The target is an alpha/beta fold hydrolase from Streptomycetaceae, and the sequence used here may be just one domain of the protein. Its site is made mostly of loops, with some helix and strand, and mixes exposed hydrophobic side chains with polar and charged ones. The binder is a nanobody of 118 residues. All structures and binding effects described here are computed predictions, and none has been measured.

Target sequence: MPALHHLLTSDADIAFWDEGEGDAVLLVHGSFGADWFAPLAGLLPGLRVVRTHRAGYGRSRDRSGRLSVTGHTRHLAEVLGAQGIGQAHVVGHSTGGTHALQLAAAHPGIVRSMVLVEAALP

Starting nanobody: QVQLVESGGGLVQAGGSLRLSCAASGSNSRIIDAGWYRQAPGKQRDFLAVIFSTGSTRYADSVKGRFTISRDNAKNTAYLQMNSLKVEDTAVYYCAAEIFDDYLQFYWGQGTQVTVSS

In silico complex, binder last:
Amino acid sequence: MPALHHLLTSDADIAFWDEGEGDAVLLVHGSFGADWFAPLAGLLPGLRVVRTHRAGYGRSRDRSGRLSVTGHTRHLAEVLGAQGIGQAHVVGHSTGGTHALQLAAAHPGIVRSMVLVEAALP
Amino acid sequence: QVQLVESGGGLVQAGGSLRLSCAASGSNSRIIDAGWYRQAPGKQRDFLAVIFSTGSTRYADSVKGRFTISRDNAKNTAYLQMNSLKVEDTAVYYCAAEIFDDYLQFYWGQGTQVTVSS
């Protein structure tokens, strides 16, 4: 049974799941379906799967009222850091792909590889 | 300040068609992904369709084959073409979009009523 966790940041309350063992994979949803990756998360035996809800989506709250791409991306780095994950493979759907790319650019070394699915390039 | 403005709702007979439009306001705003939802009285808001920035689309099973989502980026507008309408399609229809305007945020329209009479 997946356990829901919350990370309270300076500007958000971020809901996430962290399940399994092995190499870490971060699943980053887009704008249409905070639980977009929930079915996939259950089909990845042998991996440590981290799945978040971005601030203002699903079970997460945006306390700032206006977050930039950089703000959303920082929350991803904060969740990985809070969970003791130094590197992860990242899968991003739509604007989740935008955040995967920004994570790699802003936090060198944290992204081991990327899969971009229908990625938005703003 | 960005707003999503729906239009095209109204009363239509069963079997008929209706085209909804959803325009994003603001000279520096750009729709990234857009979608449509609906809410019948006493029910939760249901997903219908999404169109991504790549042009790919996804539909709820209940409307696949009858509804078509499209977009016109030059007009910053998304559309929902609804064909073969049924009484059970009666609902308030909401446009939703993630919009880039110095920020990246998700917006809802105010809703437009669609009523399908038998």

Residues are numbered sequentially along each chain, not by an antibody scheme. In the starting model, the nanobody gathers D33, Y37, V50, A96 and F106 around the target's F32. Its CDR2 faces the target's W36, H93, S94 and E118. In CDR3, E98 reaches a polar pocket around the target's R54, while residues 103 to 105 follow the target's stretch from G65 to H72. Each design is compared with the reference, meaning the best design so far, which is initially the starting nanobody.

Y103->K, in CDR3, is predicted to be deleterious. The tyrosine lies against the target's R66 and L67, whereas the lysine variant cannot be placed on the target with confidence. A positive charge beside R66 is a plausible cause, though the uncertain pose leaves this an inference.

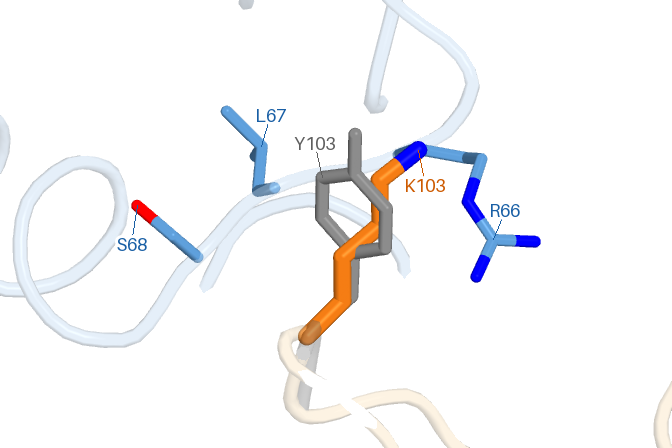
Y103->K, laid onto the earlier design's pose near target R66, L67 and S68, with the old side chain gray, the new one orange and target residues blue. Only one of the repeated predictions is pictured each time, with dashes for its possible hydrogen bonds; only those that persist from model to model count as bonds in the text.

Y107->N, at the end of CDR3, is predicted to be neutral. Neither side chain keeps a lasting contact with the target, which may be why a large aromatic can give way to a small amide. The nanobody's R30 picks up a contact with target P122, to no evident benefit, and the reference keeps Y107.

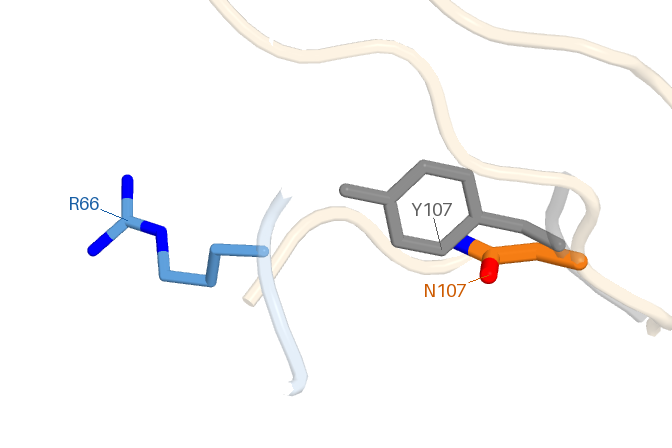
Y107->N, with target R66 nearby.

For F100->G, also in CDR3, the predicted effect is damaging. The phenylalanine has no consistent partner on the target, yet without it the binding pose becomes uncertain. Lost contacts do not explain this. Glycine allows many more backbone conformations and may loosen the loop.

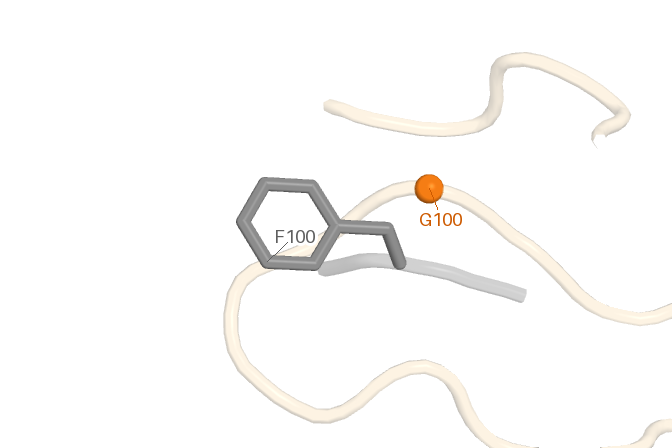
F100->G, with no target residue close enough to be drawn.

Y103->I is predicted to be beneficial. Isoleucine keeps the contact with target R66 and gives up the one with L67, so added contact is not the explanation. A compact, uncharged side chain may suit the aliphatic part of the arginine, and its beta branch may favor an extended backbone next to the nanobody's L104, which makes a main-chain hydrogen bond with target L67. This design becomes the reference.

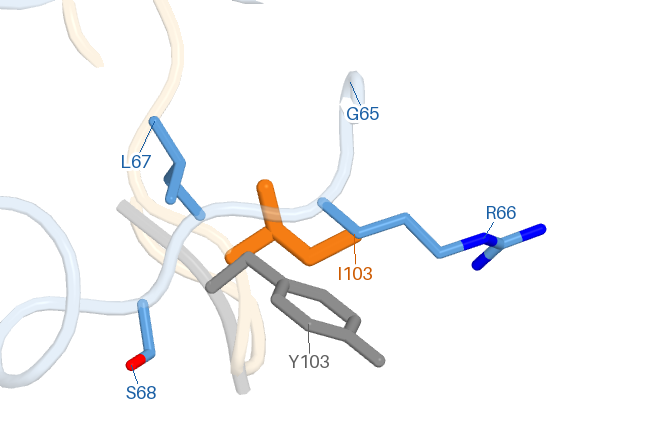
Y103->I alongside target G65, R66, L67 and S68.

In CDR2, F52->M is predicted to be strongly deleterious. The phenylalanine ring rests against the target's H93, S94 and E118, and methionine only grazes the same residues. Both side chains are hydrophobic, so the loss suggests that this surface needs the breadth and rigidity of a ring.

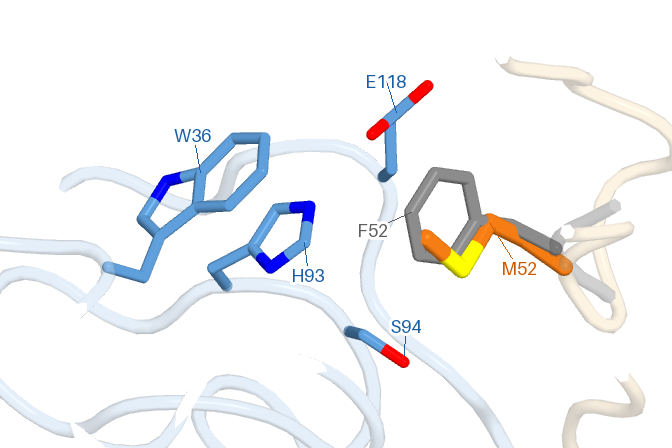
F52->M facing target W36, H93, S94 and E118.

F52->G is predicted to be severely damaging. The side chain that covers target H93, S94 and E118 is gone altogether, and the model no longer settles on a reliable pose. Together with the methionine result, this points to F52 as an anchor of the interface.

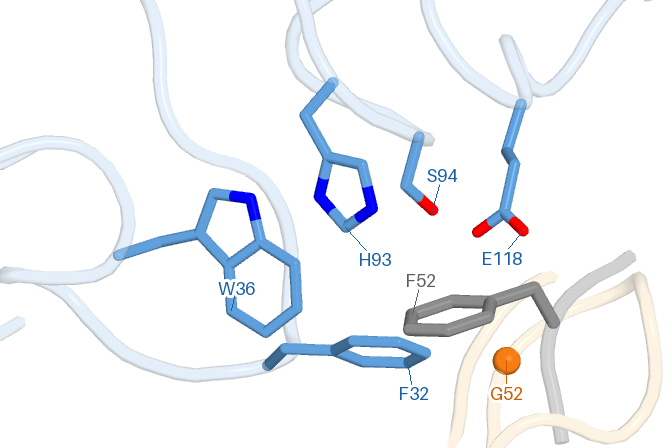
F52->G among target F32, W36, H93, S94 and E118.

Further along CDR2, R58->Y is predicted to be deleterious. Arginine lies against target W36 and forms a salt bridge with E118, while tyrosine holds on to neither. Elsewhere, the nanobody's T54 gains a hydrogen bond to E118, and its F100 and L104 meet target P122 and T95, respectively. These gains apparently cannot replace a side chain that supplies both a complementary charge and a surface for the tryptophan.

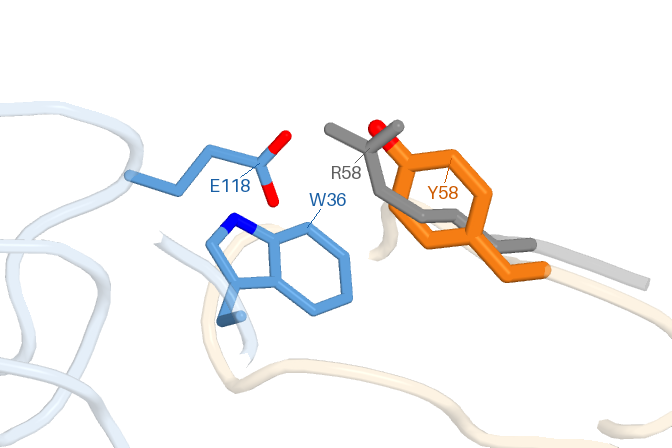
R58->Y near target W36 and E118.

F100->L is predicted to be highly advantageous. In the current reference the phenylalanine merely brushes target V69, whereas leucine settles against P122. The branched aliphatic side chain probably fits the proline ring well, while avoiding the backbone freedom of glycine. L100 joins I103 in the new reference.

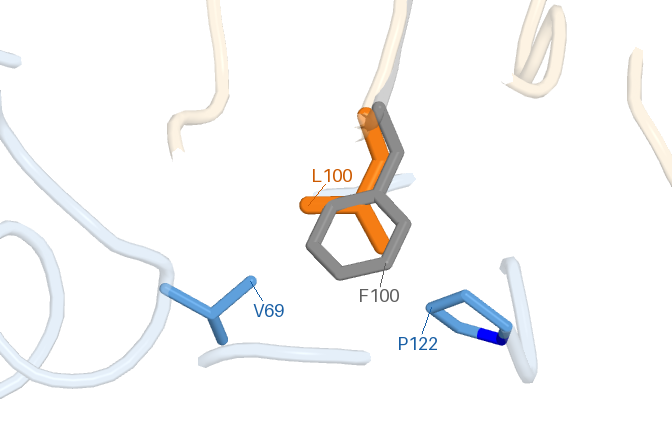
F100->L with target V69 and P122.

Back in CDR2, the predicted effect of T54->V is beneficial. Valine has nearly the shape of threonine, with a methyl in place of the hydroxyl, and both touch target E118. The nanobody's F52 also regains the contact with target W36 seen in the starting model. A nonpolar group may suit the carbon portion of the glutamate and help seat the neighboring ring. V54 is carried forward in the reference.

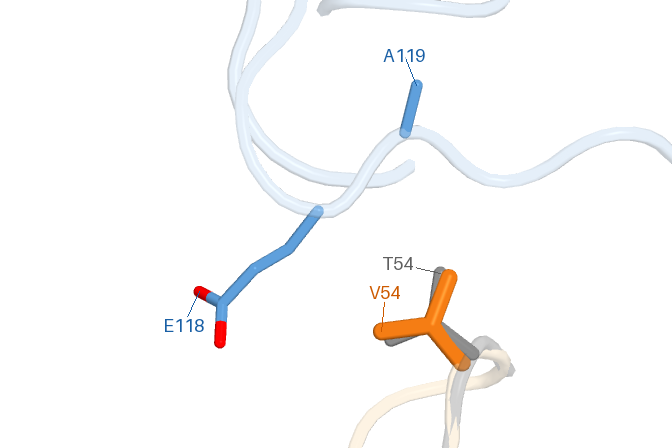
T54->V beside target E118 and A119.

I103->P is predicted to be strongly damaging. Proline still touches target R66, and the nanobody's Q105 gains a hydrogen bond to the backbone of target G65. Farther away, however, the nanobody's F52 loses target W36, A96 loses F32, and L100 loses P122. Proline's constrained backbone likely reshapes CDR3 and shifts how the whole binder sits.

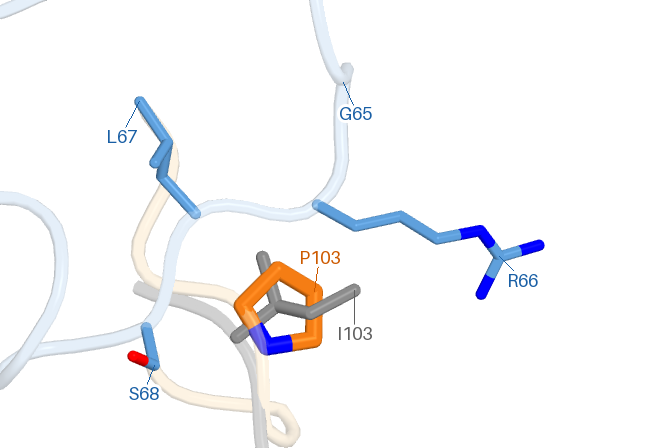
I103->P alongside target G65, R66, L67 and S68.

At the CDR1 edge, A34->Y is predicted to be highly deleterious. Tyrosine makes no more than the glancing contact with target F32 that alanine does. The nanobody's D33 loses its close packing with target S31, and L100 moves from target P122 to V69, although R30 gains a hydrogen bond to the backbone of target L121. The large ring seems to displace its neighbors without adding useful surface.

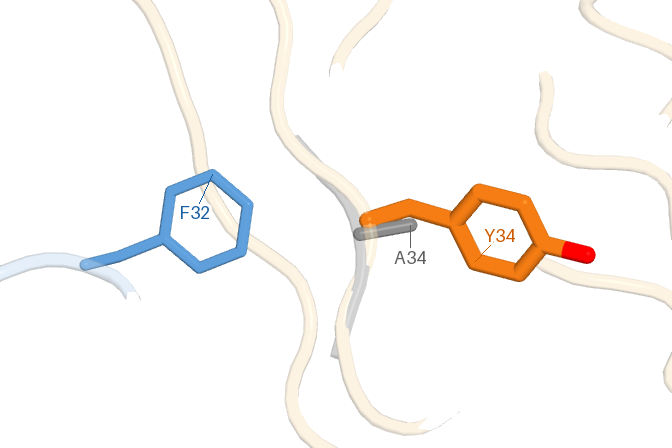
A34->Y near target F32.

In CDR3, F106->R is predicted to be damaging. Phenylalanine contacts both F32 and Y57 of the target, and arginine retains only Y57. The nanobody's F47 and F52 now reach target F32, but D33 and Y37 lose it, and R58 comes away from target W36. A flexible, charged side chain appears to disorganize the largely hydrophobic enclosure around F32.

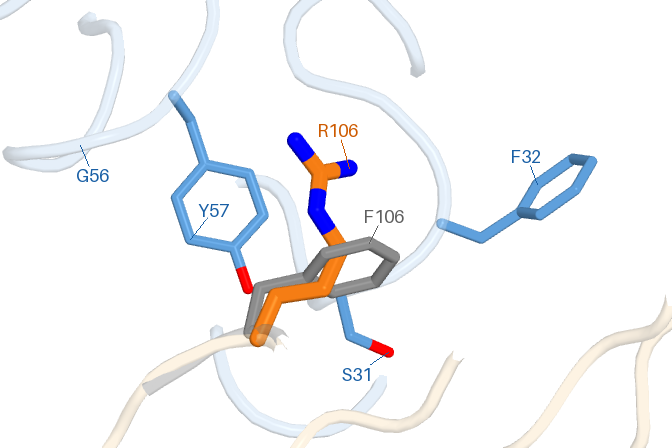
F106->R with target S31, F32, G56 and Y57.

S56->G, in CDR2, is predicted to be deleterious. The serine hydrogen-bonds to target E118, while glycine has no hydroxyl to offer and stays only marginally in touch. Losing that bond is the simplest explanation, and extra loop flexibility may contribute.

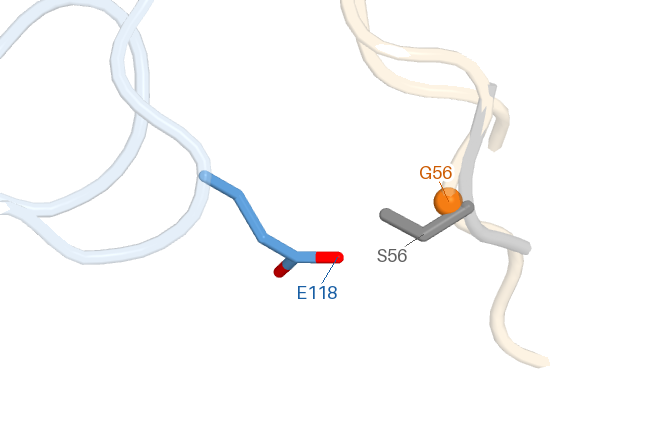
S56->G next to target E118.

For L100->Y, the prediction is a damaging effect. Leucine's contact with target P122 is exchanged for a tyrosine contact with V69, and the nanobody's L104 loses its own hold on V69. Phenylalanine at position 100 also leans toward V69, which suggests that aromatic rings here tend toward a less useful spot, where tyrosine competes with L104.

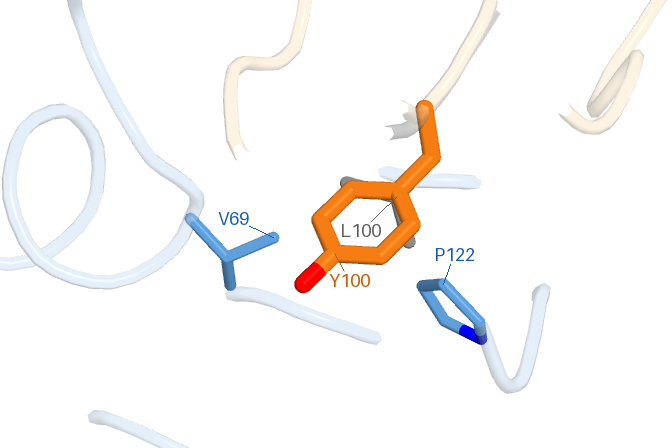
L100->Y with target V69 and P122.

E98->S, in CDR3, is predicted to be severely deleterious. Glutamate forms a salt bridge with target R54 and hydrogen bonds with S31, Y57 and T95, of which serine keeps only the bond to S31. CDR1 suffers too, as the nanobody's R30 leaves target P122, I32 leaves T95, and D33 loses its hydrogen bond to S31. New contacts from L104 to target T95 and from F106 to target S31 do not compensate. The pocket seems to need both the reach and the negative charge of glutamate.

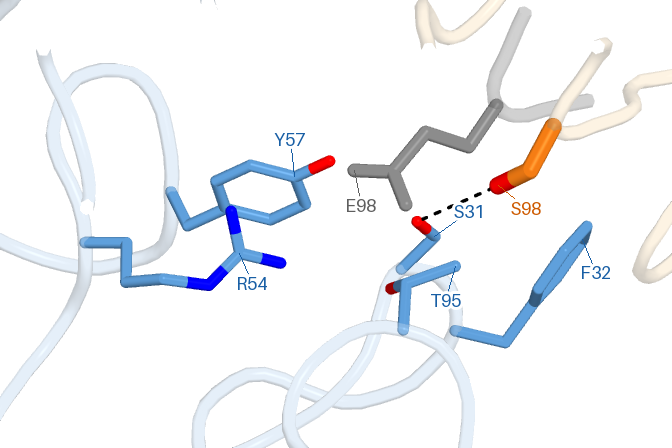
E98->S among target S31, F32, R54, Y57 and T95.

F106->L is predicted to be deleterious. Leucine touches target F32 and Y57 just as phenylalanine does, so the identity of the partners does not account for the loss. Since arginine also falls short here, a flat aromatic ring probably fits these aromatic neighbors better than either alternative.

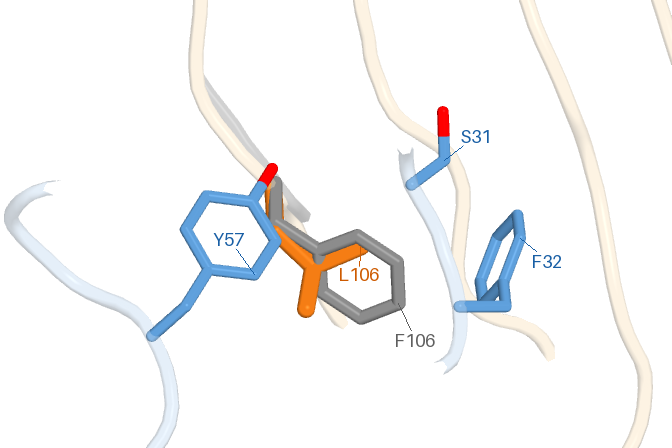
F106->L with target S31, F32 and Y57.

In CDR1, D33->Y is predicted to be strongly damaging. Aspartate hydrogen-bonds to target S31 and S94 and sits close against S31 and F32, whereas the tyrosine variant yields no dependable pose. A bulky ring probably cannot fit this space or reproduce the short carboxylate's hydrogen bonds.

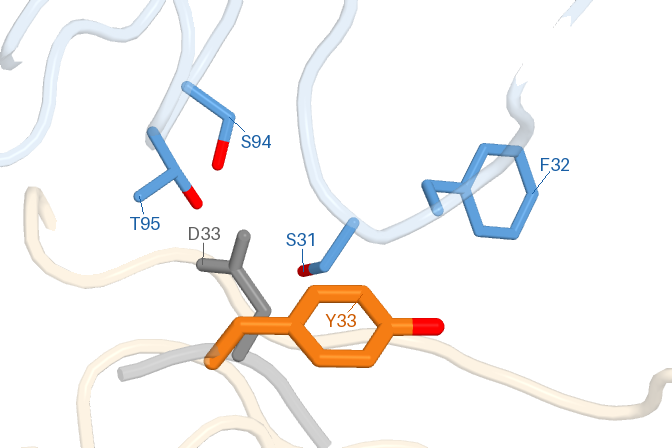
D33->Y among target S31, F32, S94 and T95.

The best design overall is T54->V/F100->L/Y103->I. Its modelled interface is confident, and it is predicted to bind far better than the starting nanobody, with the change at position 100 giving the largest step.

Final nanobody: QVQLVESGGGLVQAGGSLRLSCAASGSNSRIIDAGWYRQAPGKQRDFLAVIFSVGSTRYADSVKGRFTISRDNAKNTAYLQMNSLKVEDTAVYYCAAEILDDILQFYWGQGTQVTVSS

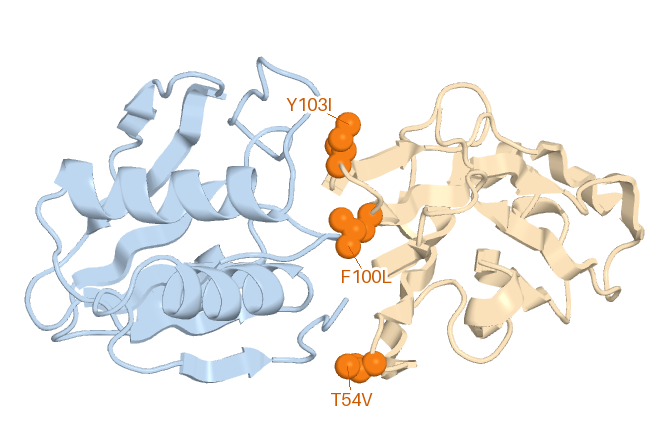
The whole final complex, with the target pale blue, the nanobody pale orange and the side chains that differ from the start as orange spheres.

For this target, the predictions favor a binder that keeps its polar anchors and aromatic rings. On the nanobody, that means a long acidic side chain at 98 for the target's R54 pocket and a short one at 33 for target S31 and S94. Target E118 is best served by a hydroxyl at 56 and an arginine at 58, which also meets W36. Phenylalanine is preferred at 52, over target W36, H93, S94 and E118, and at 106, against target F32 and Y57. The nanobody's I32, Y37, V50, A96 and L104 also contribute contacts, but their alternatives are untested.

Around those anchors, the predictions favor compact, branched hydrophobic side chains: leucine at 100 for target P122, isoleucine at 103 for R66, and valine at 54 beside E118. Position 107 tolerates asparagine. They argue against bulky rings at 33, 34 and 100, tyrosine at 58, glycine at 52, 56 and 100, positive charge at 103 and 106, and proline at 103. Even a like-for-like hydrophobic replacement of F52 or F106 is expected to weaken binding.